# Mutational notes on a nanobody against a DUF7344 domain

A single glutamate in a loop of the target stands out at this site, because three neighbouring residues of the binder converge on it. The target is a DUF7344 domain-containing protein from Halobacteriales, and the binder is a nanobody (VHH). Both the structures and the verdicts on binding, whether raised, lowered or preserved, come from computation and not from measurement.

Target sequence: MGTDRNGADGIPDVLVDTSIDESVFRALSERPRRYALYVLLDRESIETSELADILTGWLYAAGHGMAGLEEHERVRRDLHHVHLPMLVDAGLVECDEAYTVVELSALRVRVLELLQWSRAYERETSRDVRSTTDYRSGEV

Starting nanobody: QVQLQESGGGLVQAGGSLRLSCAASGNTRILGYLGWYRQAPGKEREFVAAINSRGSTSYADSVKGRFTISRDNAKNTVYLQMNSLKPEDTAVYYCASITGSYWGQGTQVTVSS

The two are predicted to dock like this:
Amino acid sequence: MGTDRNGADGIPDVLVDTSIDESVFRALSERPRRYALYVLLDRESIETSELADILTGWLYAAGHGMAGLEEHERVRRDLHHVHLPMLVDAGLVECDEAYTVVELSALRVRVLELLQWSRAYERETSRDVRSTTDYRSGEV
Amino acid sequence: QVQLQESGGGLVQAGGSLRLSCAASGNTRILGYLGWYRQAPGKEREFVAAINSRGSTSYADSVKGRFTISRDNAKNTVYLQMNSLKPEDTAVYYCASITGSYWGQGTQVTVSS
Repeated sequence: MGTDRNGADGIPDVLVDTSIDESVFRALSERPRRYALYVLLDRESIETSELADILTGWLYAAGHGMAGLEEHERVRRDLHHVHLPMLVDAGLVECDEAYTVVELSALRVRVLELLQWSRAYERETSRDVRSTTDYRSGEV
Repeated sequence: QVQLQESGGGLVQAGGSLRLSCAASGNTRILGYLGWYRQAPGKEREFVAAINSRGSTSYADSVKGRFTISRDNAKNTVYLQMNSLKPEDTAVYYCASITGSYWGQGTQVTVSS
């Protein structure tokens, strides 16, 4: 059994940030889940079908600039079967029973800061997948 | 698209108070988490406080207990009440979406000792 961050082996509790746990880091390990959270930070609530449309555009824009029906179906399927359940399990989103609507949970400050840093990092390393909004409105 | 406009900055003595406002216009249906950030000369922009559309709040440790973020959804306005101001609170304060997709132009807060 691995060592936990709860400090029994000499790591003080002050070094363990109880605002962020392992499930949050697991949820953030894949691009579709991070992108879903970025959309939800602005929208707070969104239909799953619309979320899938947005994610498909973001995930495929940097490579070939186009996504067809097969790519959209793959994103929708993965969102429903893998990504939304993991986000729910991490306490980051809430969904209805049918996974028709996704709603962002109230986020602790450390999670908000982590997401903000993650978004800034991905924006800086991205090849114009999405324009910044520093001086222009409506560019998402 | 959304426009954010800050107001309420100014010069204040240490121990004093200011209230900042952030008025949002445009497609305000996409305004979920909004926050206040600040940037002092020579420092990186830092998080101050955030509020979601349901009124849930989060604060940086450096301002907790002194600053209060609030929101009036009917007016599409977010407020930052800043009490017990210190010289180290001197900065340009920005209203923004947490993703960084929308930013205001900033308002200067200067706290004199």

Residues are numbered sequentially along each chain as shown. The glutamate is E44 of the target. In the starting model, N52, S53 and R54 in the binder's CDR2 all contact it, and R54 also reaches target E103. Beside this acidic patch lies a greasy one, target L41, L104, L107 and L112, which is covered by Y33 of CDR1. CDR3 rests near target Y38, L41, D42 and R123. Each step below is compared with the reference, meaning the best design so far; the first reference is the starting nanobody.

## Step 1. R54->Y

Binding to the target after R54->Y is predicted to be greatly reduced. In the reference, R54 of CDR2 forms salt bridges with target E44 and E103, and its side chain hydrogen-bonds to the backbone of L104. The model gives no trustworthy placement for Y54. Tyrosine is uncharged, so a likely reason is the loss of both charge pairs. The reference stays.

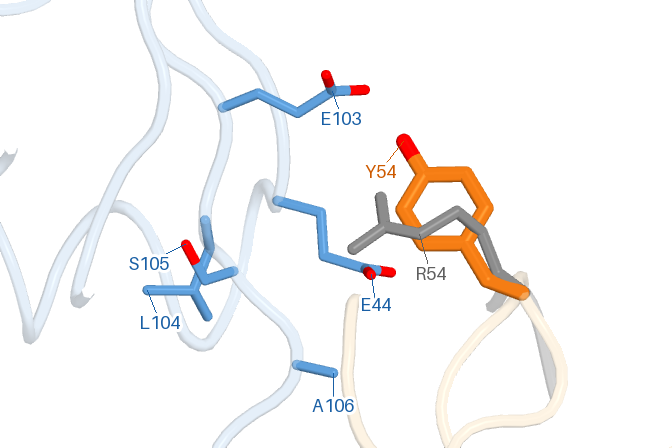
R54->Y laid onto the earlier pose, old side chain gray, new one orange, and target residues E44, E103, L104, S105 and A106 blue. Throughout, dashed lines are the polar contacts of just the one model drawn; the text follows the consensus of the predictions, so the two can differ.

## Step 2. R54->G

When R54->G is applied, contact with the target should weaken severely, according to the model. The same salt bridges to target E44 and E103 are at stake, and here the side chain disappears altogether. The variant's own pose is too uncertain to read, but glycine has nothing with which to answer two acids. The mutation is dropped.

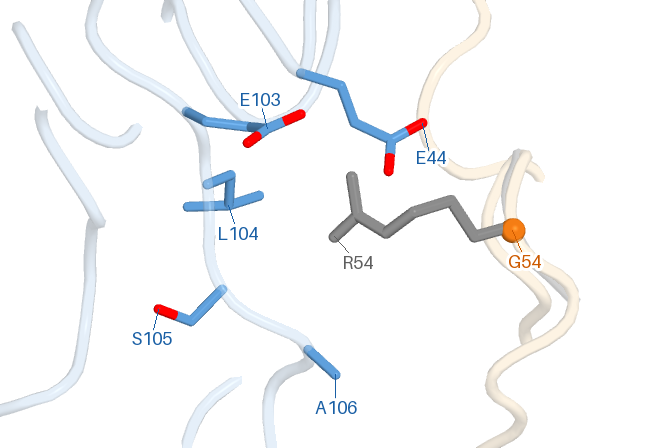
R54->G laid onto the earlier pose, with target residues E44, E103, L104, S105 and A106.

## Step 3. S101->K

Following S101->K, the modelled binder–target complex shows badly impaired binding. S101, in CDR3, makes only slight contact with target D42 and R123. Lysine could in principle suit D42, but it also brings a positive charge towards R123, and that repulsion may explain the loss. The predicted pose is unreliable, so this remains an inference. The reference is unchanged.

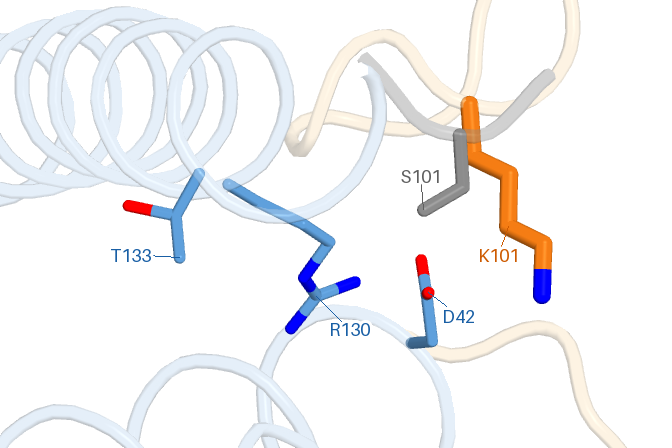
S101->K in CDR3, with target residues D42, R130 and T133.

## Step 4. Y33->M

Modeling suggests that, upon Y33->M, the binder loses much of its affinity for the target. Y33 of CDR1 packs on target L41, L104, L107 and L112, its side chain hydrogen-bonds to the backbone of L107, and its backbone pairs with that of L41. Methionine is also hydrophobic but has no hydroxyl for the L107 bond, which may be what is missed. No dependable pose emerges for M33, and the design is not carried forward.

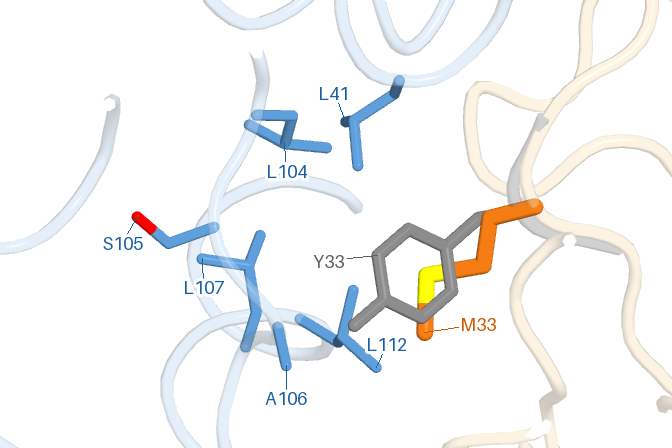
Y33->M laid onto the earlier pose, with target residues L41, L104, S105, A106, L107 and L112.

## Step 5. R54->N

With the reference as the baseline, R54->N is predicted to lower affinity for the target by a wide margin. Asparagine is polar and can hydrogen-bond, yet it is shorter than arginine and carries no charge. The salt bridges to target E44 and E103 therefore cannot be kept, a plausible cause of the drop. The model is unsure where N54 sits. The reference stands.

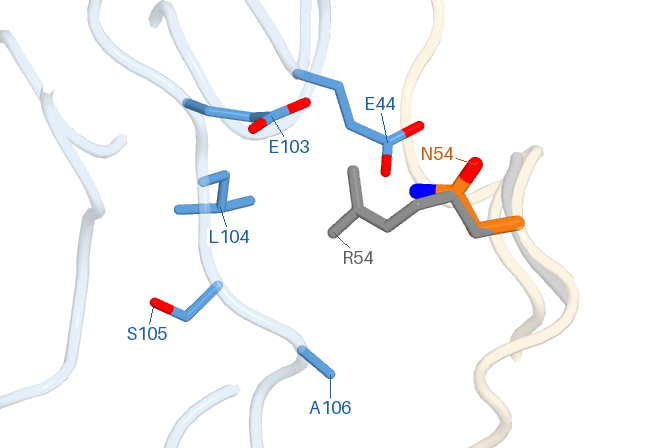
R54->N laid onto the earlier pose, with target residues E44, E103, L104, S105 and A106.

## Step 6. I30->S

With I30->S in place, binding to the target is predicted to be far weaker than for the reference. I30, in CDR1, packs against target R43. Serine is smaller and polar and offers less surface for that contact, but one modest contact hardly accounts for so large a drop, and the variant's pose cannot be trusted to show more. The mutation is rejected.

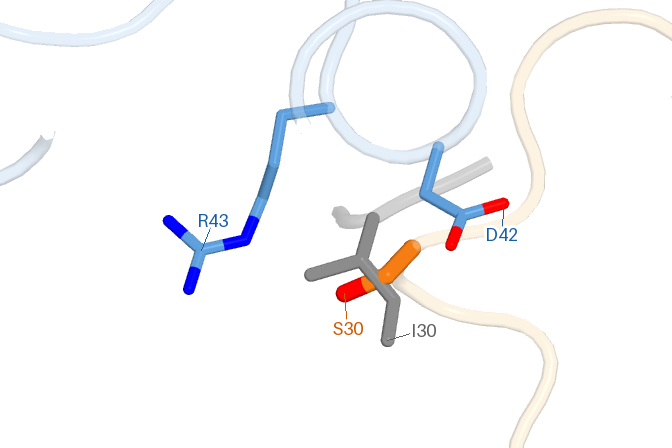
I30->S in CDR1, with target residues D42 and R43.

## Step 7. G32->Y + S56->T

Binding to the target after G32->Y + S56->T is predicted to be greatly reduced. G32 of CDR1 joins its backbone to that of target D42 by a hydrogen bond, while S56 of CDR2 only grazes target A106. A bulky tyrosine at 32 might disturb the close backbone pairing, but the two mutations were made together and their effects cannot be separated. Neither new residue is placed with confidence. The reference is retained.

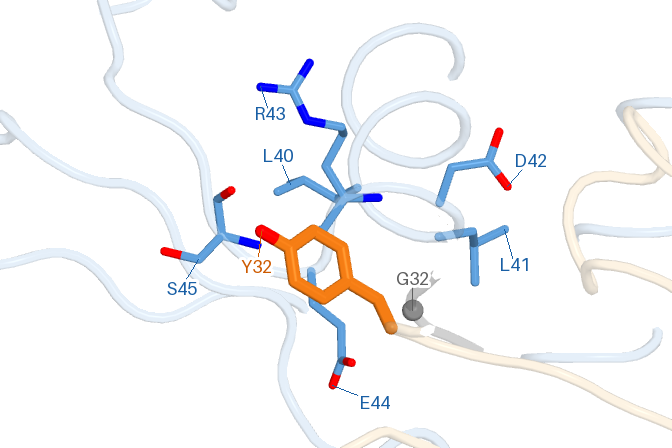
G32->Y laid onto the earlier pose, with target residues L40, L41, D42, R43, E44 and S45.

## Step 8. Y33->R

When Y33->R is applied, contact with the target should weaken sharply, by the model's estimate. Arginine can form hydrogen bonds, but it puts a positive charge where the tyrosine ring packed on target L41, L104, L107 and L112. Charge is a poor match for a cluster of leucines, which probably contributes to the loss. The new pose is not reliable, and the reference does not change.

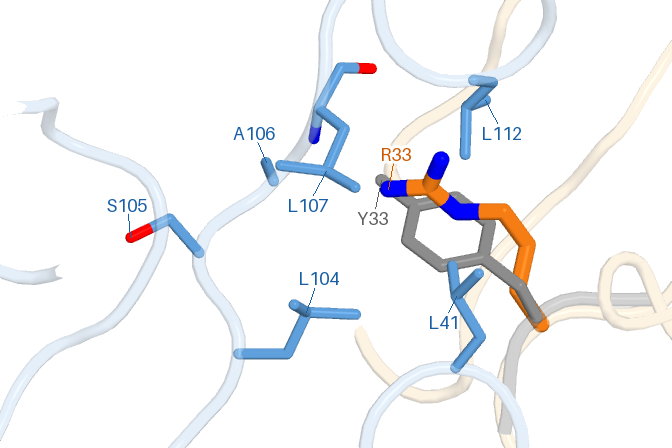
Y33->R laid onto the earlier pose, with target residues L41, L104, S105, A106, L107 and L112.

## Step 9. Y33->G

Following Y33->G, the complex shows strongly impaired binding in the prediction. Glycine removes the whole side chain, and with it both the packing on the four target leucines and the hydrogen bond to the L107 backbone. That double loss is the likely reason, although the variant has no settled pose to confirm it. Y33 is kept.

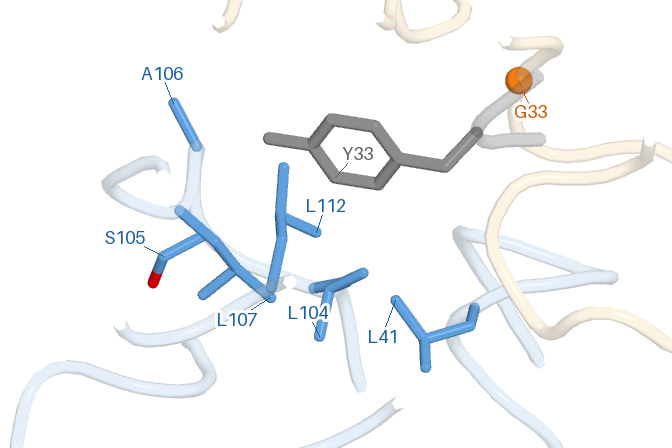
Y33->G laid onto the earlier pose, with target residues L41, L104, S105, A106, L107 and L112.

## Step 10. T57->A

Modeling suggests that, upon T57->A, the binder gains affinity for the target. Residue 57 lies in CDR2 but has no steady contact with the target, either as threonine or as alanine. The contacts therefore do not explain the gain. The mutation is carried forward, and the design with A57 is the new reference.

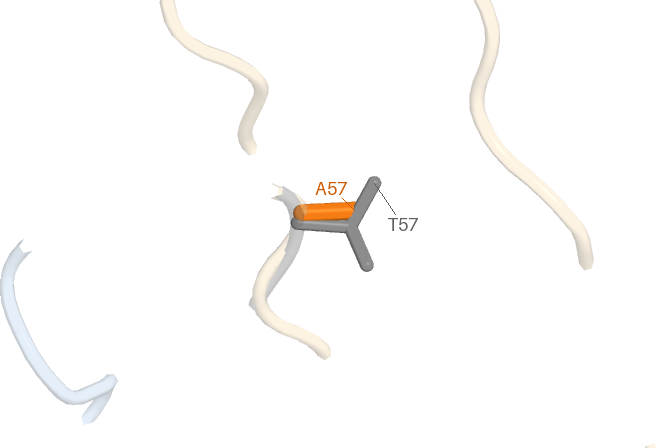
T57->A in CDR2, with no target residue close enough to be drawn.

## Step 11. S56->F

With the reference as the baseline, S56->F is predicted to lower affinity for the target. On paper the interface grows: F56 packs on target A106, which S56 merely grazed, and N52 gains a hydrogen bond to target E44. The added contacts do not explain the poorer result; they show only that more contact need not mean better predicted binding. S56 is restored.

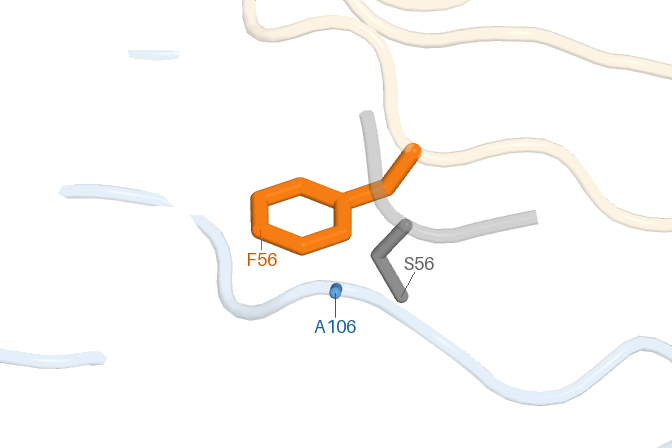
S56->F in CDR2, with target residue A106.

## Step 12. R54->H

With R54->H in place, binding to the target is predicted to be weaker than for the reference. In the current model R54 has a salt bridge with target E103. H54 gives that up and hydrogen-bonds to E44 instead. Histidine is largely neutral near physiological pH, so it probably answers this acidic patch less well than arginine does. The reference keeps R54.

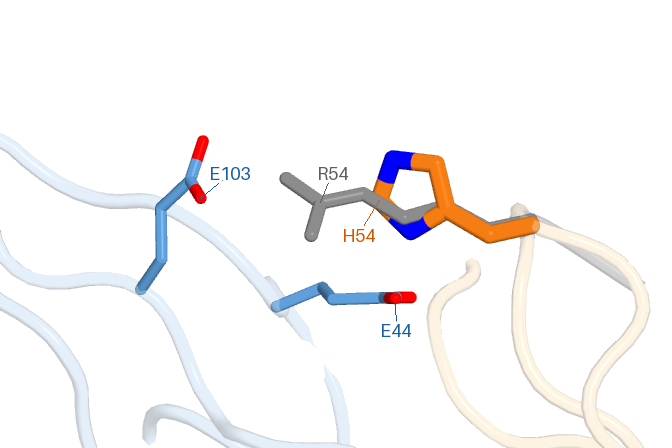
R54->H in CDR2, with target residues E44 and E103.

## Step 13. S53->N

Binding to the target after S53->N is predicted to be greatly reduced. S53 of CDR2 meets target E44 twice, with a hydrogen bond from its backbone and another from its side chain. Asparagine is also polar, so polarity alone is not the issue; its larger size may upset this close arrangement. The model cannot place N53 with assurance. S53 remains.

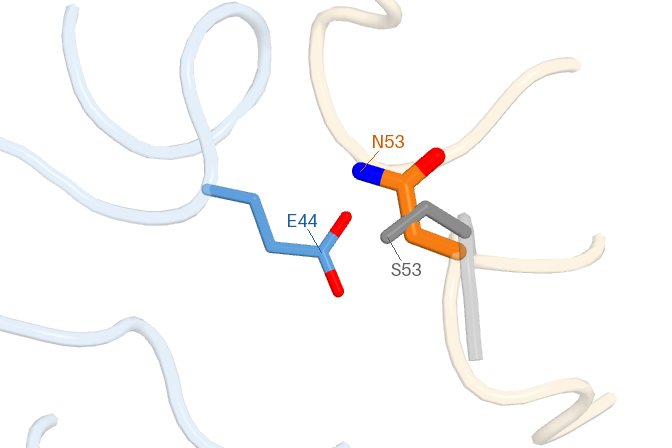
S53->N laid onto the earlier pose, with target residue E44.

## Step 14. I30->N + I98->V

When I30->N + I98->V is applied, contact with the target should strengthen, according to the model. In CDR1, I30 packed on target R43, whereas N30 only skims D42 and R43. In CDR3, V98 keeps the packing on target L41 and adds a backbone hydrogen bond to Q116. That new bond may help, but the pair was tested together, so neither mutation can be credited alone. Both are carried forward in the new reference.

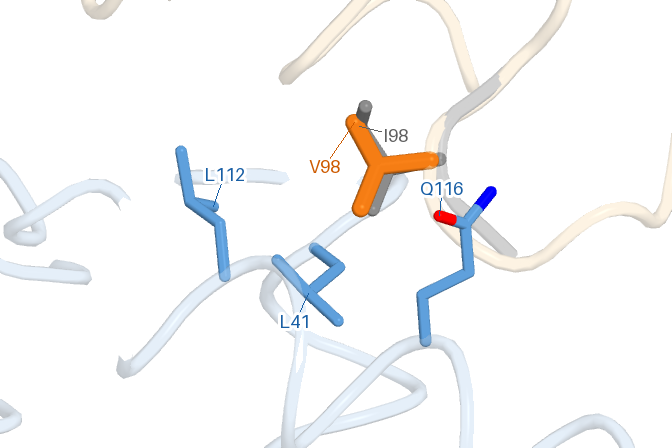
I98->V in CDR3, with target residues L41, L112 and Q116.

## Step 15. S101->D

Following S101->D, the modelled complex shows improved binding. S101 had only slight contact with target D42 and R123; D101 forms salt bridges with R119 and R123. It also sits near D42, a like charge, and T99 loses its hydrogen bond to D42, while V98 gains packing on L112. The two arginines probably outweigh the one acid. D101 is kept, and this design becomes the reference.

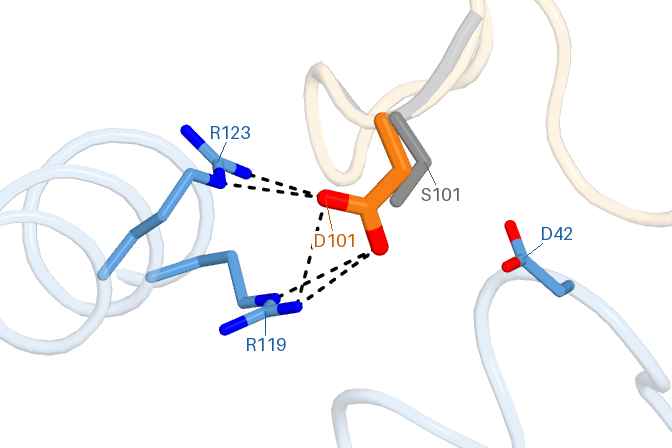
S101->D in CDR3, with target residues D42, R119 and R123.

## Step 16. G32->P + Y102->R

Modeling suggests that, upon G32->P + Y102->R, the binder loses a great deal of affinity for the target. G32 pairs backbone to backbone with target D42, and Y102 of CDR3 lightly touches the same residue. Proline is rigid and has no backbone N–H, so it may not suit the CDR1 pairing, but the share of each mutation is unknown. The pose is unreliable for both. The reference stays.

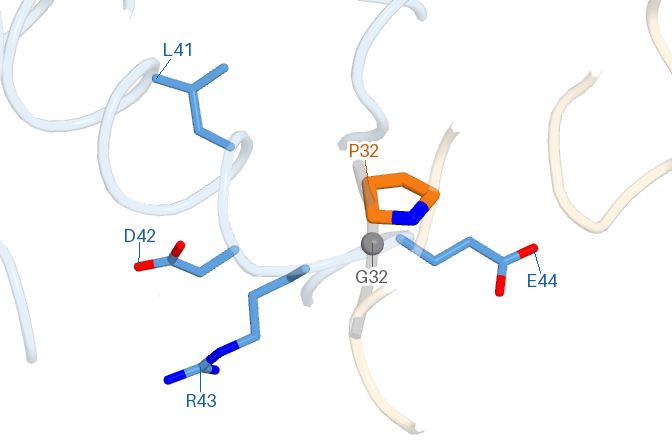
G32->P in CDR1, with target residues L41, D42, R43 and E44.

## Step 17. N52->S

With the reference as the baseline, N52->S is predicted to lower affinity for the target. N52 of CDR2 packs on target E44, while the smaller S52 only brushes it. Y33 gains a backbone hydrogen bond to E44, but V98 loses its packing on L112. The reduced contact at E44 and L112 is a reasonable explanation. N52 is retained.

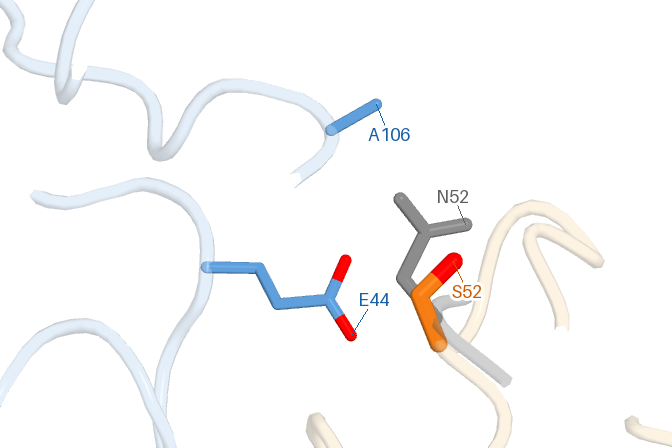
N52->S in CDR2, with target residues E44 and A106.

## The final design

The best design is the one reached at step 15, carrying I30->N, T57->A, I98->V and S101->D. Its predicted binding is far better than that of the starting nanobody, and its modelled interface is confident.

Final nanobody: QVQLQESGGGLVQAGGSLRLSCAASGNTRNLGYLGWYRQAPGKEREFVAAINSRGSASYADSVKGRFTISRDNAKNTVYLQMNSLKPEDTAVYYCASVTGDYWGQGTQVTVSS

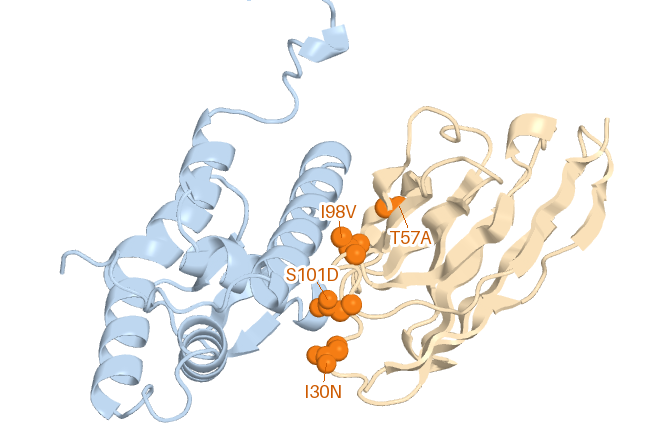
The whole final complex, target pale blue and binder pale orange, with the side chains that differ from the start as orange spheres.

## What this target wants from a binder

The predictions favor an arginine at 54, facing target E44 and E103: tyrosine, glycine, asparagine and histidine all fare worse. Beside it, they favor keeping the small, polar S53 and the asparagine at 52, both of which contact E44.

At 33 they favor tyrosine, which covers target L41, L104, L107 and L112 and also hydrogen-bonds to the L107 backbone. Methionine, arginine and glycine each fall well short.

At 101 they favor a negative charge, which meets target R119 and R123; lysine there is predicted to be harmful.

Other lessons are less certain. G32 is best left alone, though both replacements were tried alongside a second mutation. N30 and V98 help as a pair, with their separate shares unknown, and serine at 30 does poorly. Alanine at 57 is favored for reasons the contacts do not reveal. Phenylalanine at 56 is best avoided, even though it adds contact.

Y37, F47, S58 and T99 also touch the target in the final model, but no replacement was tried at any of them, so their importance is untested.